Designing a nanobody against an Enterococcus PTS EIIB protein

The target is a PTS EIIB type-3 domain-containing protein from Enterococcus, possibly just one domain of it.

Target sequence: MKKVLWIYSLNVADGGGPIGYAVNTVGILTKERQAKLQGELGPAISLQFISYDITSKAVPAADLIIFNDRDAIYLSEAVKKNGLAISYRDLLIGNEEKIIQMIKAFFELPKN

The binder is a nanobody of 119 residues.

Starting sequence: QVQLVESGGGLVQAGGSLRLSCTASGRTSRIFRMAWFRQAPGKEREFLATVYVGFDSTYYMDSVKGRFTISRDKGKNTVYLQMDSLKPEDTAVYYCTATRRGRIGFDYWGQGTQVTVSS

Modelled complex:
């Protein structure tokens, strides 16, 4: 099973919630949409949505890290160059199929 | 094994333009993305832009967004970097790189092409 971490919000230091500069995807990447994305990826992929501490220099441990292109200004270069940048516009217009196909292509899994 | 060959570097005046090319050869079917880096003398390599092969998705670092455009010729396994509004600070060796499917990182590197921007 492949581990995918999607940085969907940003925070500062341990124990803090999202802060005011984080790209807010709550109205876009709802719990219902998250569950749908997880279901469409199938059993070979574990997708987790995480908040990333911007004071950290660590790259989170995963087989693939995903970040929204609009969050990039707040992320370290190590995260950005090692991660898969996805279009915030694609999220706004509901084009999750493209994102799912990029993830499946990366892991060489069959298309739906 | 994949070979990457850059071309199109040279000397250009500030404010001018250059188009770099990178052609991939060998076992290219598993390439997931191609990207450009640059390295100025005495500095670390800087990631610039990437294109995700098989998708019309690109990503740019802020330092070059709006001035540089990455594109791909699907039929030729070639990636381009169009560089506009060049500044002396853009003087560097430019490297093409590629990532294989299934593994994050940059697995293959070209030998680089020199870009020199004069004032």
């Amino acid at each position: 099973m492949k581990k995918v971490l999607w940085i969907y919000s940003l925070n500062v230091a341990d124990g803090g919630g999202p802060i005011g500069y984080a790209v807010n995807t709550v109205g876009i990447l709802t719990k219902e949409r998250q569950a749908k994305l997880q279901g469409e990826l199938g059993p070979a992929i574990s997708l987790q949505f995480i908040s990333y501490d911007i004071t950290s220099k660590a790259v989170p441990a995963a087989d693939l890290i995903i970040f929204n292109d609009r969050d990039a200004i707040y992320l370290s270069e190590a995260v950005k160059k090692n991660g898969l940048a996805i279009s915030y516009r694609d999220l706004l217009i509901g084009n999750e199929e493209k994102i799912i196909q990029m993830i499946k292509a990366f892991f060489e899994l069959p298309k739906n | 094994q994949v070979q990457l060959v850059e071309s199109g570097g040279g000397l250009v005046q500030a404010g001018g333009s250059l188009r770099l090319s990178c052609t991939a050869s060998g076992r290219t079917s598993r390439i997931f993305r191609m990207a450009w880096f640059r390295q100025a003398p005495g500095k670390e390599r800087e990631f610039l832009a990437t294109v995700y092969v098989g998708f019309d998705s690109t990503y740019y670092m802020d330092s070059v967004k709006g001035r540089f455009t990455i594109s791909r010729d699907k039929g030729k396994n070639t990636v381009y970097l169009q560089m506009d509004s060049l500044k002396p600070e853009d003087t560097a060796v430019y490297y093409c790189t590629a990532t294989r499917r299934g593994r994050i990182g940059f697995d293959y590197w070209g030998q680089g092409t020199q870009v020199t921007v004069s004032s």

The site combines the target's strand residues F67, L84 and A85 with helix residues such as E77, K80, K81, M102, A105 and F106, and loop residues such as G83 and E108. Numbering runs sequentially along each chain and follows no antibody scheme. All structures and binding outcomes here are computational estimates, and none has been measured.

Q: If we adopt F106A in the binder's CDR3, is it worth keeping?

A: Yes, predicted binding improves. The binder's F106 rests against target K81, whereas alanine makes no lasting contact. Elsewhere, binder R33 gains contact with target N82, binder Y59 reaches target K80, and binder Y52 hydrogen-bonds to the backbone of target G83, although binder I104 leaves target L64. Removing the ring may let the other loops settle closer. The edit is carried forward.

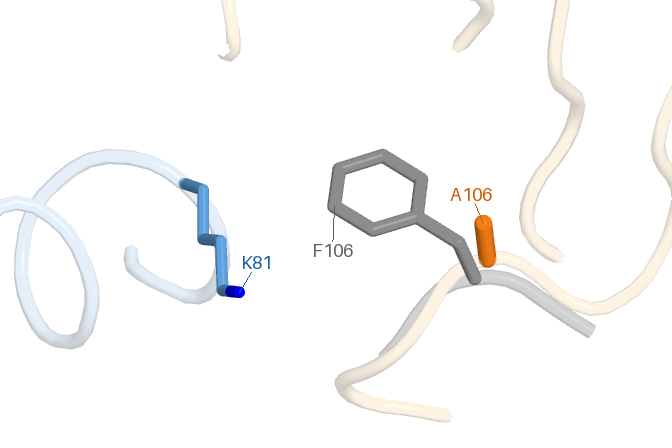
Binder edit F106A beside target K81, with the old side chain gray, the new one orange and target residues blue. Here and below, any dashes link polar atoms that lie close in one sampled model; the discussion ignores those that don't recur across predictions.

Q: What is the verdict on I104P, also in CDR3?

A: Highly detrimental, by prediction. Isoleucine only grazes target D63, N82 and F106, yet with proline the binder cannot be placed reliably. Proline restricts the backbone and removes its amide hydrogen, so it may distort the loop. Isoleucine stays.

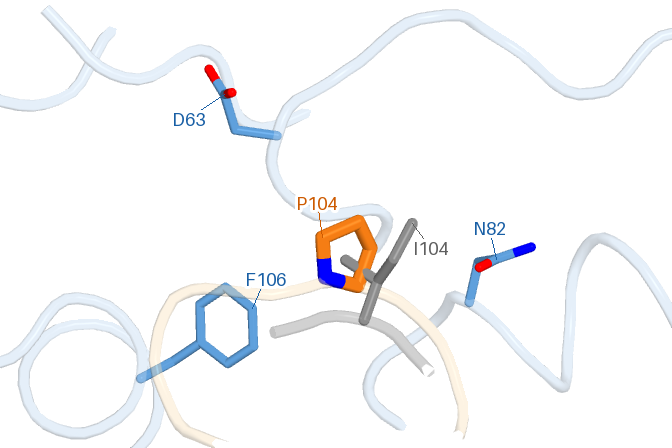
Binder edit I104P with target D63, N82 and F106.

Q: Does R33K in CDR1 do anything to binding?

A: Yes, it is predicted to strengthen it. Arginine hydrogen-bonds to the backbone of target K81 and G83 and lies against N82. Lysine retains only the bond to K81, so the contacts do not explain the gain. Perhaps its slimmer tip fits more easily while supplying the same charge. This variant becomes the best design so far.

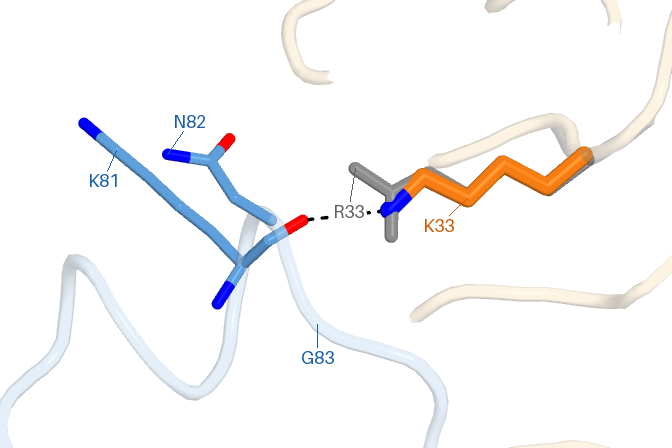
Binder edit R33K with target K81, N82 and G83.

Q: In brief, what should we expect from S57G in CDR2 together with R103K in CDR3?

A: They are expected to diminish binding greatly. In the best design so far, binder S57 brushes target K98 and M102, and binder R103 brushes target F106. The variant has no dependable binding position. Glycine might loosen CDR2, but we cannot separate the edits, and neither is kept.

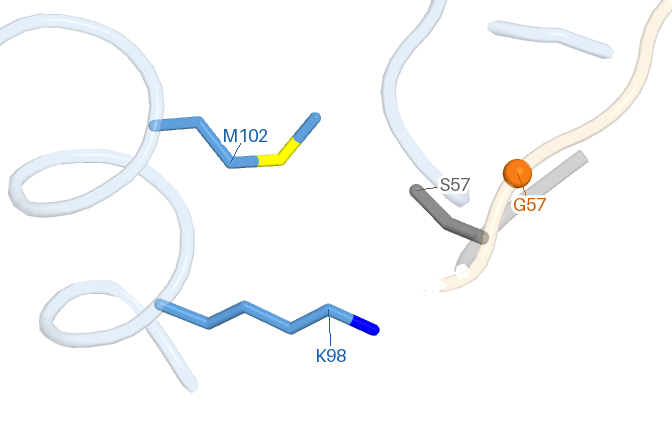
Binder edit S57G with target K98 and M102.

Q: Would Y59F in CDR2 and G105H in CDR3 be worth adopting together?

A: Yes, modelled binding improves. Phenylalanine covers the same target residues as tyrosine: F67, D69, A72, K80 and A85. Histidine, like the glycine before it, hardly meets target N82. Shedding a hydroxyl may suit a partly nonpolar patch, or replacing glycine may steady CDR3, but neither edit can take the credit alone. Both are carried forward.

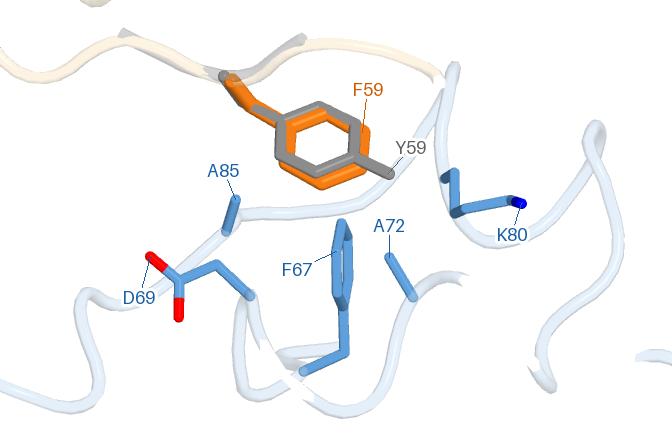
Binder edit Y59F with target F67, D69, A72, K80 and A85.

Q: Your verdict on Y52Q in CDR2?

A: Predicted binding is far worse than for the best design so far. Tyrosine hydrogen-bonds to the backbone of target G83 and A85 while lying against L84, A85 and M102. With glutamine, no convincing complex emerges. A flexible, polar side chain may be a poor partner for this nonpolar surface. The edit is dropped.

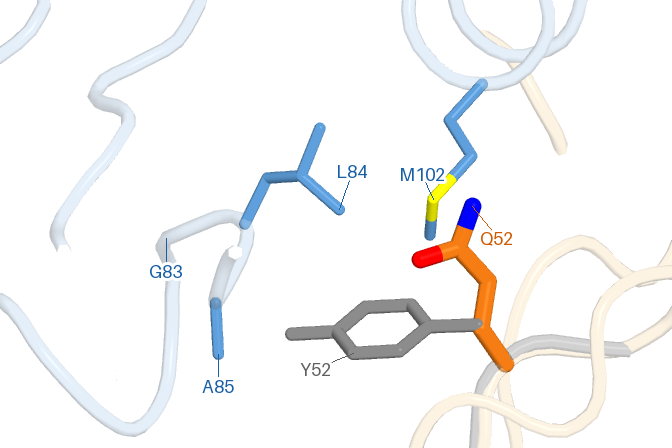
Binder edit Y52Q, laid onto the earlier design's pose, with target G83, L84, A85 and M102.

Q: Do F59S in CDR2 and R103M in CDR3 change binding at all?

A: Yes, together they sharply weaken predicted binding. Serine only skims target F67 and A85 and loses the ring's contacts with D69, A72 and K80. Methionine, like arginine, scarcely reaches target F106. The lost aromatic packing is the likelier cause, though the pair does not prove it. Neither edit stays.

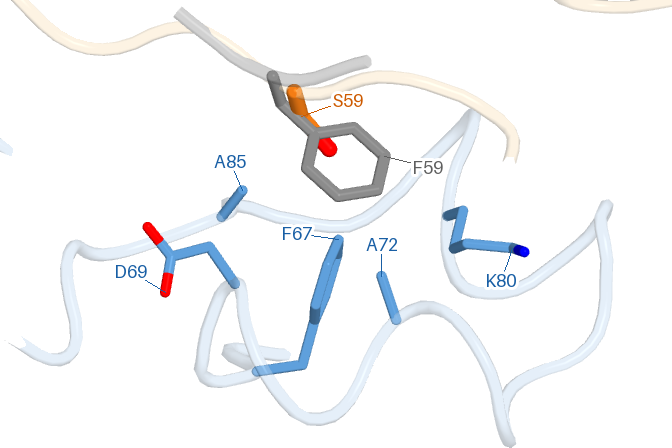
Binder edit F59S with target F67, D69, A72, K80 and A85.

Q: What is the expected effect of I104V in CDR3?

A: Essentially no effect is expected. Isoleucine here leans on target N82, while the shorter valine leans on target F106. Both are branched and nonpolar, and one contact may simply offset the other. We keep isoleucine.

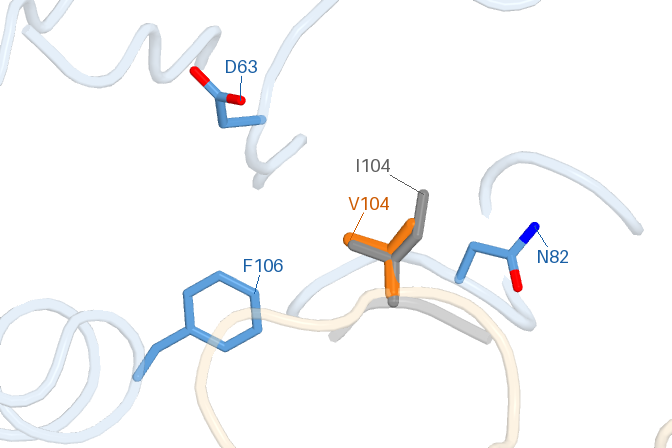
Binder edit I104V with target D63, N82 and F106.

Q: If we make Y52I in CDR2, is it worth keeping?

A: Not especially, since predicted binding barely changes. Isoleucine holds on to target L84 but gives up the backbone hydrogen bonds and the packing against A85 and M102. Binder I104 also loses target N82. The contacts do not explain why this costs so little, but those hydrogen bonds appear dispensable in this variant. Tyrosine remains.

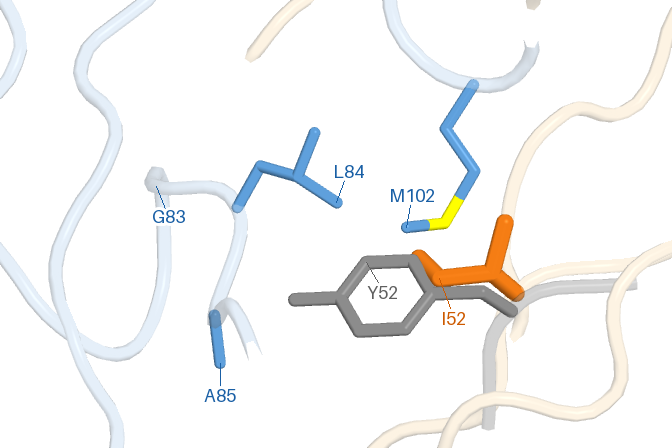
Binder edit Y52I with target G83, L84, A85 and M102.

Q: What is the verdict on F55Y with S57Y, both in CDR2?

A: Strongly detrimental in the prediction. Binder F55 lies along target K98, Q101, M102 and A105, and binder S57 now hydrogen-bonds to target K98. With both tyrosines, the binder's placement becomes uncertain. The extra hydroxyl at 55 or the bulk at 57 could crowd the target helix. Both edits are discarded.

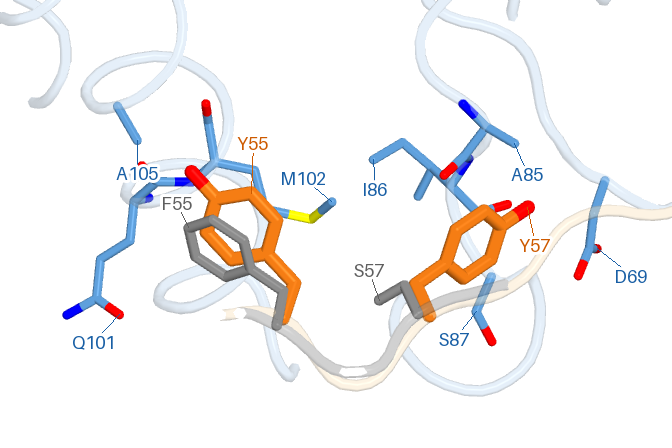
Binder edits F55Y and S57Y, laid onto the earlier design's pose, with target residues including D69, A85, Q101, M102 and A105.

Q: Does K33N in CDR1, paired with F55H in CDR2, do anything to binding?

A: Yes, computed binding falls steeply. Binder K33 hydrogen-bonds to the backbone of target K81, and binder F55 covers the helix around target M102. The variant yields no trustworthy arrangement to compare. Asparagine may be too short, or histidine too polar, or both. The best design so far stands.

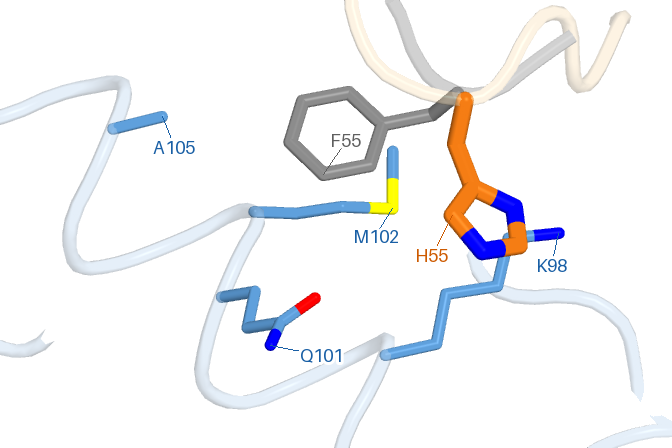
Binder edit F55H, laid onto the earlier design's pose, with target K98, Q101, M102 and A105.

Q: A short answer, please: what should Y52F in CDR2 do?

A: It is expected to diminish binding greatly. The ring still meets target L84 and M102, but the backbone bonds to G83 and A85 vanish. In the framework, binder F47 loses its packing against target K80, and binder M61 against target E77. We might blame the missing hydroxyl, but isoleucine lacks it too and is tolerated. Perhaps a large ring without its polar anchor shifts the binder in a way a smaller side chain does not. We keep tyrosine.

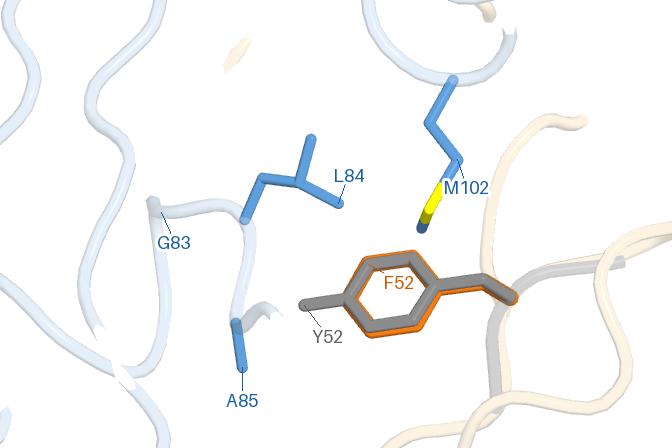
Binder edit Y52F with target G83, L84, A85 and M102.

Q: Would R101H in CDR3 be worth adopting?

A: Not particularly, as modelled binding stays about level. Histidine preserves arginine's packing against target E108 and adds a hydrogen bond to the backbone of target A105. Since histidine is mostly uncharged, a full positive charge seems unnecessary here. The edit is not carried forward.

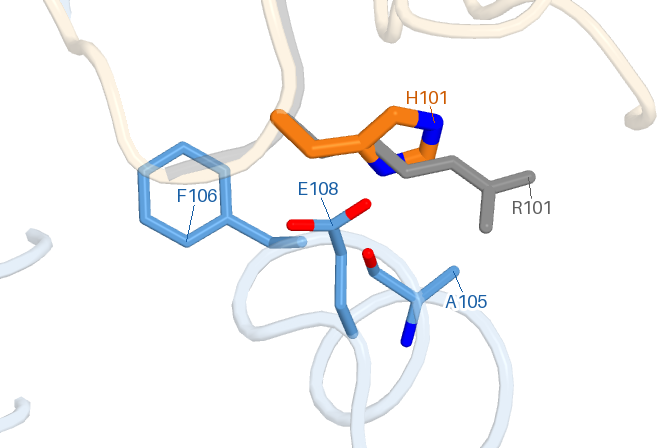
Binder edit R101H with target A105, F106 and E108.

Q: And the verdict on R101V?

A: Very detrimental to predicted binding. Valine still touches target E108, but binder F47 loses target K80 and binder F59 loses target D69. Unlike arginine and histidine, valine is short, nonpolar and branched next to the backbone, which may reshape CDR3 and shift distant contacts. Arginine stays.

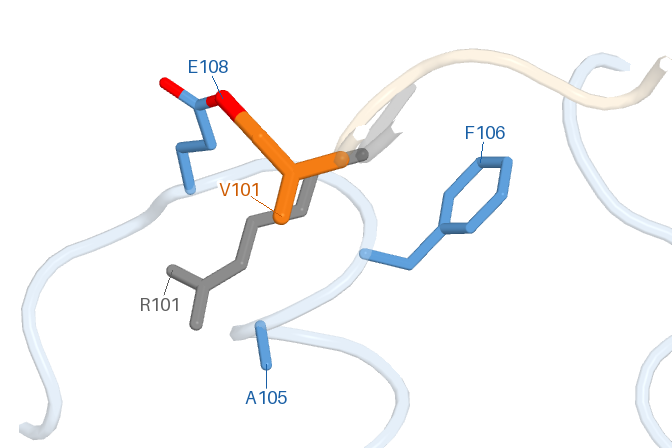
Binder edit R101V with target A105, F106 and E108.

Q: Does R103I in CDR3 affect binding at all?

A: Not really, it is predicted to be neutral. Either side chain makes only glancing contact with target F106, and binder I104 slips off target N82 at no evident cost. This tolerance suggests, without proving, that the accompanying edits drove the losses seen with R103K and R103M. The best design so far is unchanged.

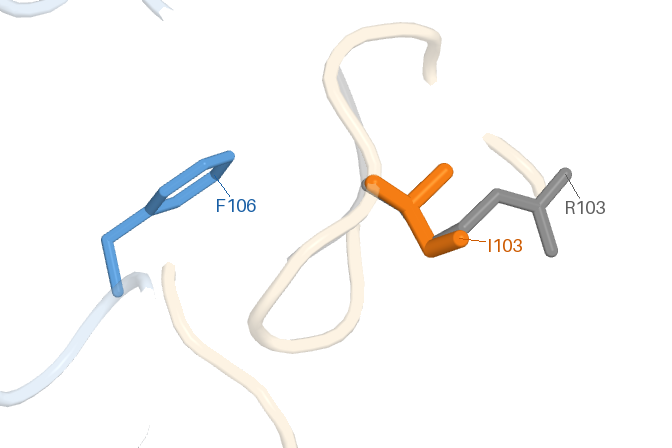
Binder edit R103I with target F106.

Q: What effect should we expect from G102F in CDR3?

A: A large loss of binding is expected. The glycine backbone hydrogen-bonds to the backbone of target F106, and with phenylalanine no reliable fit is found. Such a close approach may leave no room for a ring, or may need a backbone shape that favors glycine. The edit is dropped.

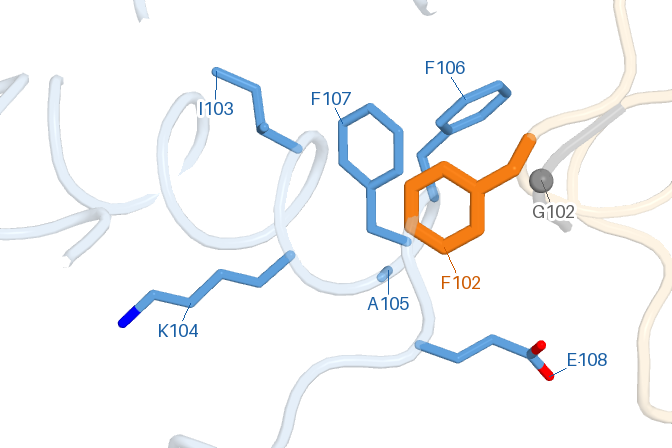
Binder edit G102F, laid onto the earlier design's pose, with target residues I103 through E108.

The best design overall carries R33K, Y59F, G105H and F106A. It is predicted to bind far better than the starting design, and its interface is modelled with confidence.

Final sequence: QVQLVESGGGLVQAGGSLRLSCTASGRTSRIFKMAWFRQAPGKEREFLATVYVGFDSTFYMDSVKGRFTISRDKGKNTVYLQMDSLKPEDTAVYYCTATRRGRIHADYWGQGTQVTVSS

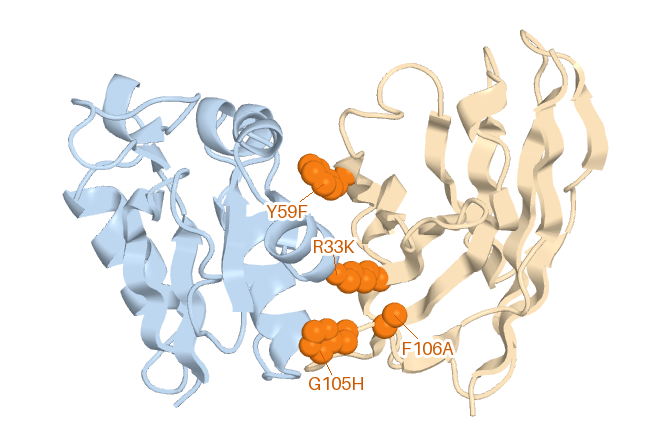
The whole final complex, with the target pale blue, the binder pale orange and the side chains that differ from the start as orange spheres.

So what does this target want from a binder? The predictions favor nonpolar packing from CDR2: phenylalanine at 59 over target F67, A72 and A85, phenylalanine at 55 along the helix around target M102, and tyrosine at 52 on target L84, bonded to the nearby backbone. Isoleucine is tolerated at 52. Binder F32, F47 and M61 extend the packing, and binder R30 forms a salt bridge with target E108, though no variant tests these positions.

Around that core, the predictions favor lysine at binder position 33 reaching the backbone of target K81, serine at 57 near target K98, arginine or histidine at 101 beside target E108, and glycine at 102 against the backbone of target F106. They prefer alanine to phenylalanine at binder position 106, and accept isoleucine at 103 and valine at 104.

In the binder, they disfavor glutamine or phenylalanine at 52, valine at 101, a bulky ring at 102 and proline at 104. On the less certain evidence of paired edits, they also caution against removing the ring at 59, making 55 more polar, shortening 33, or replacing the serine at 57 with glycine or tyrosine.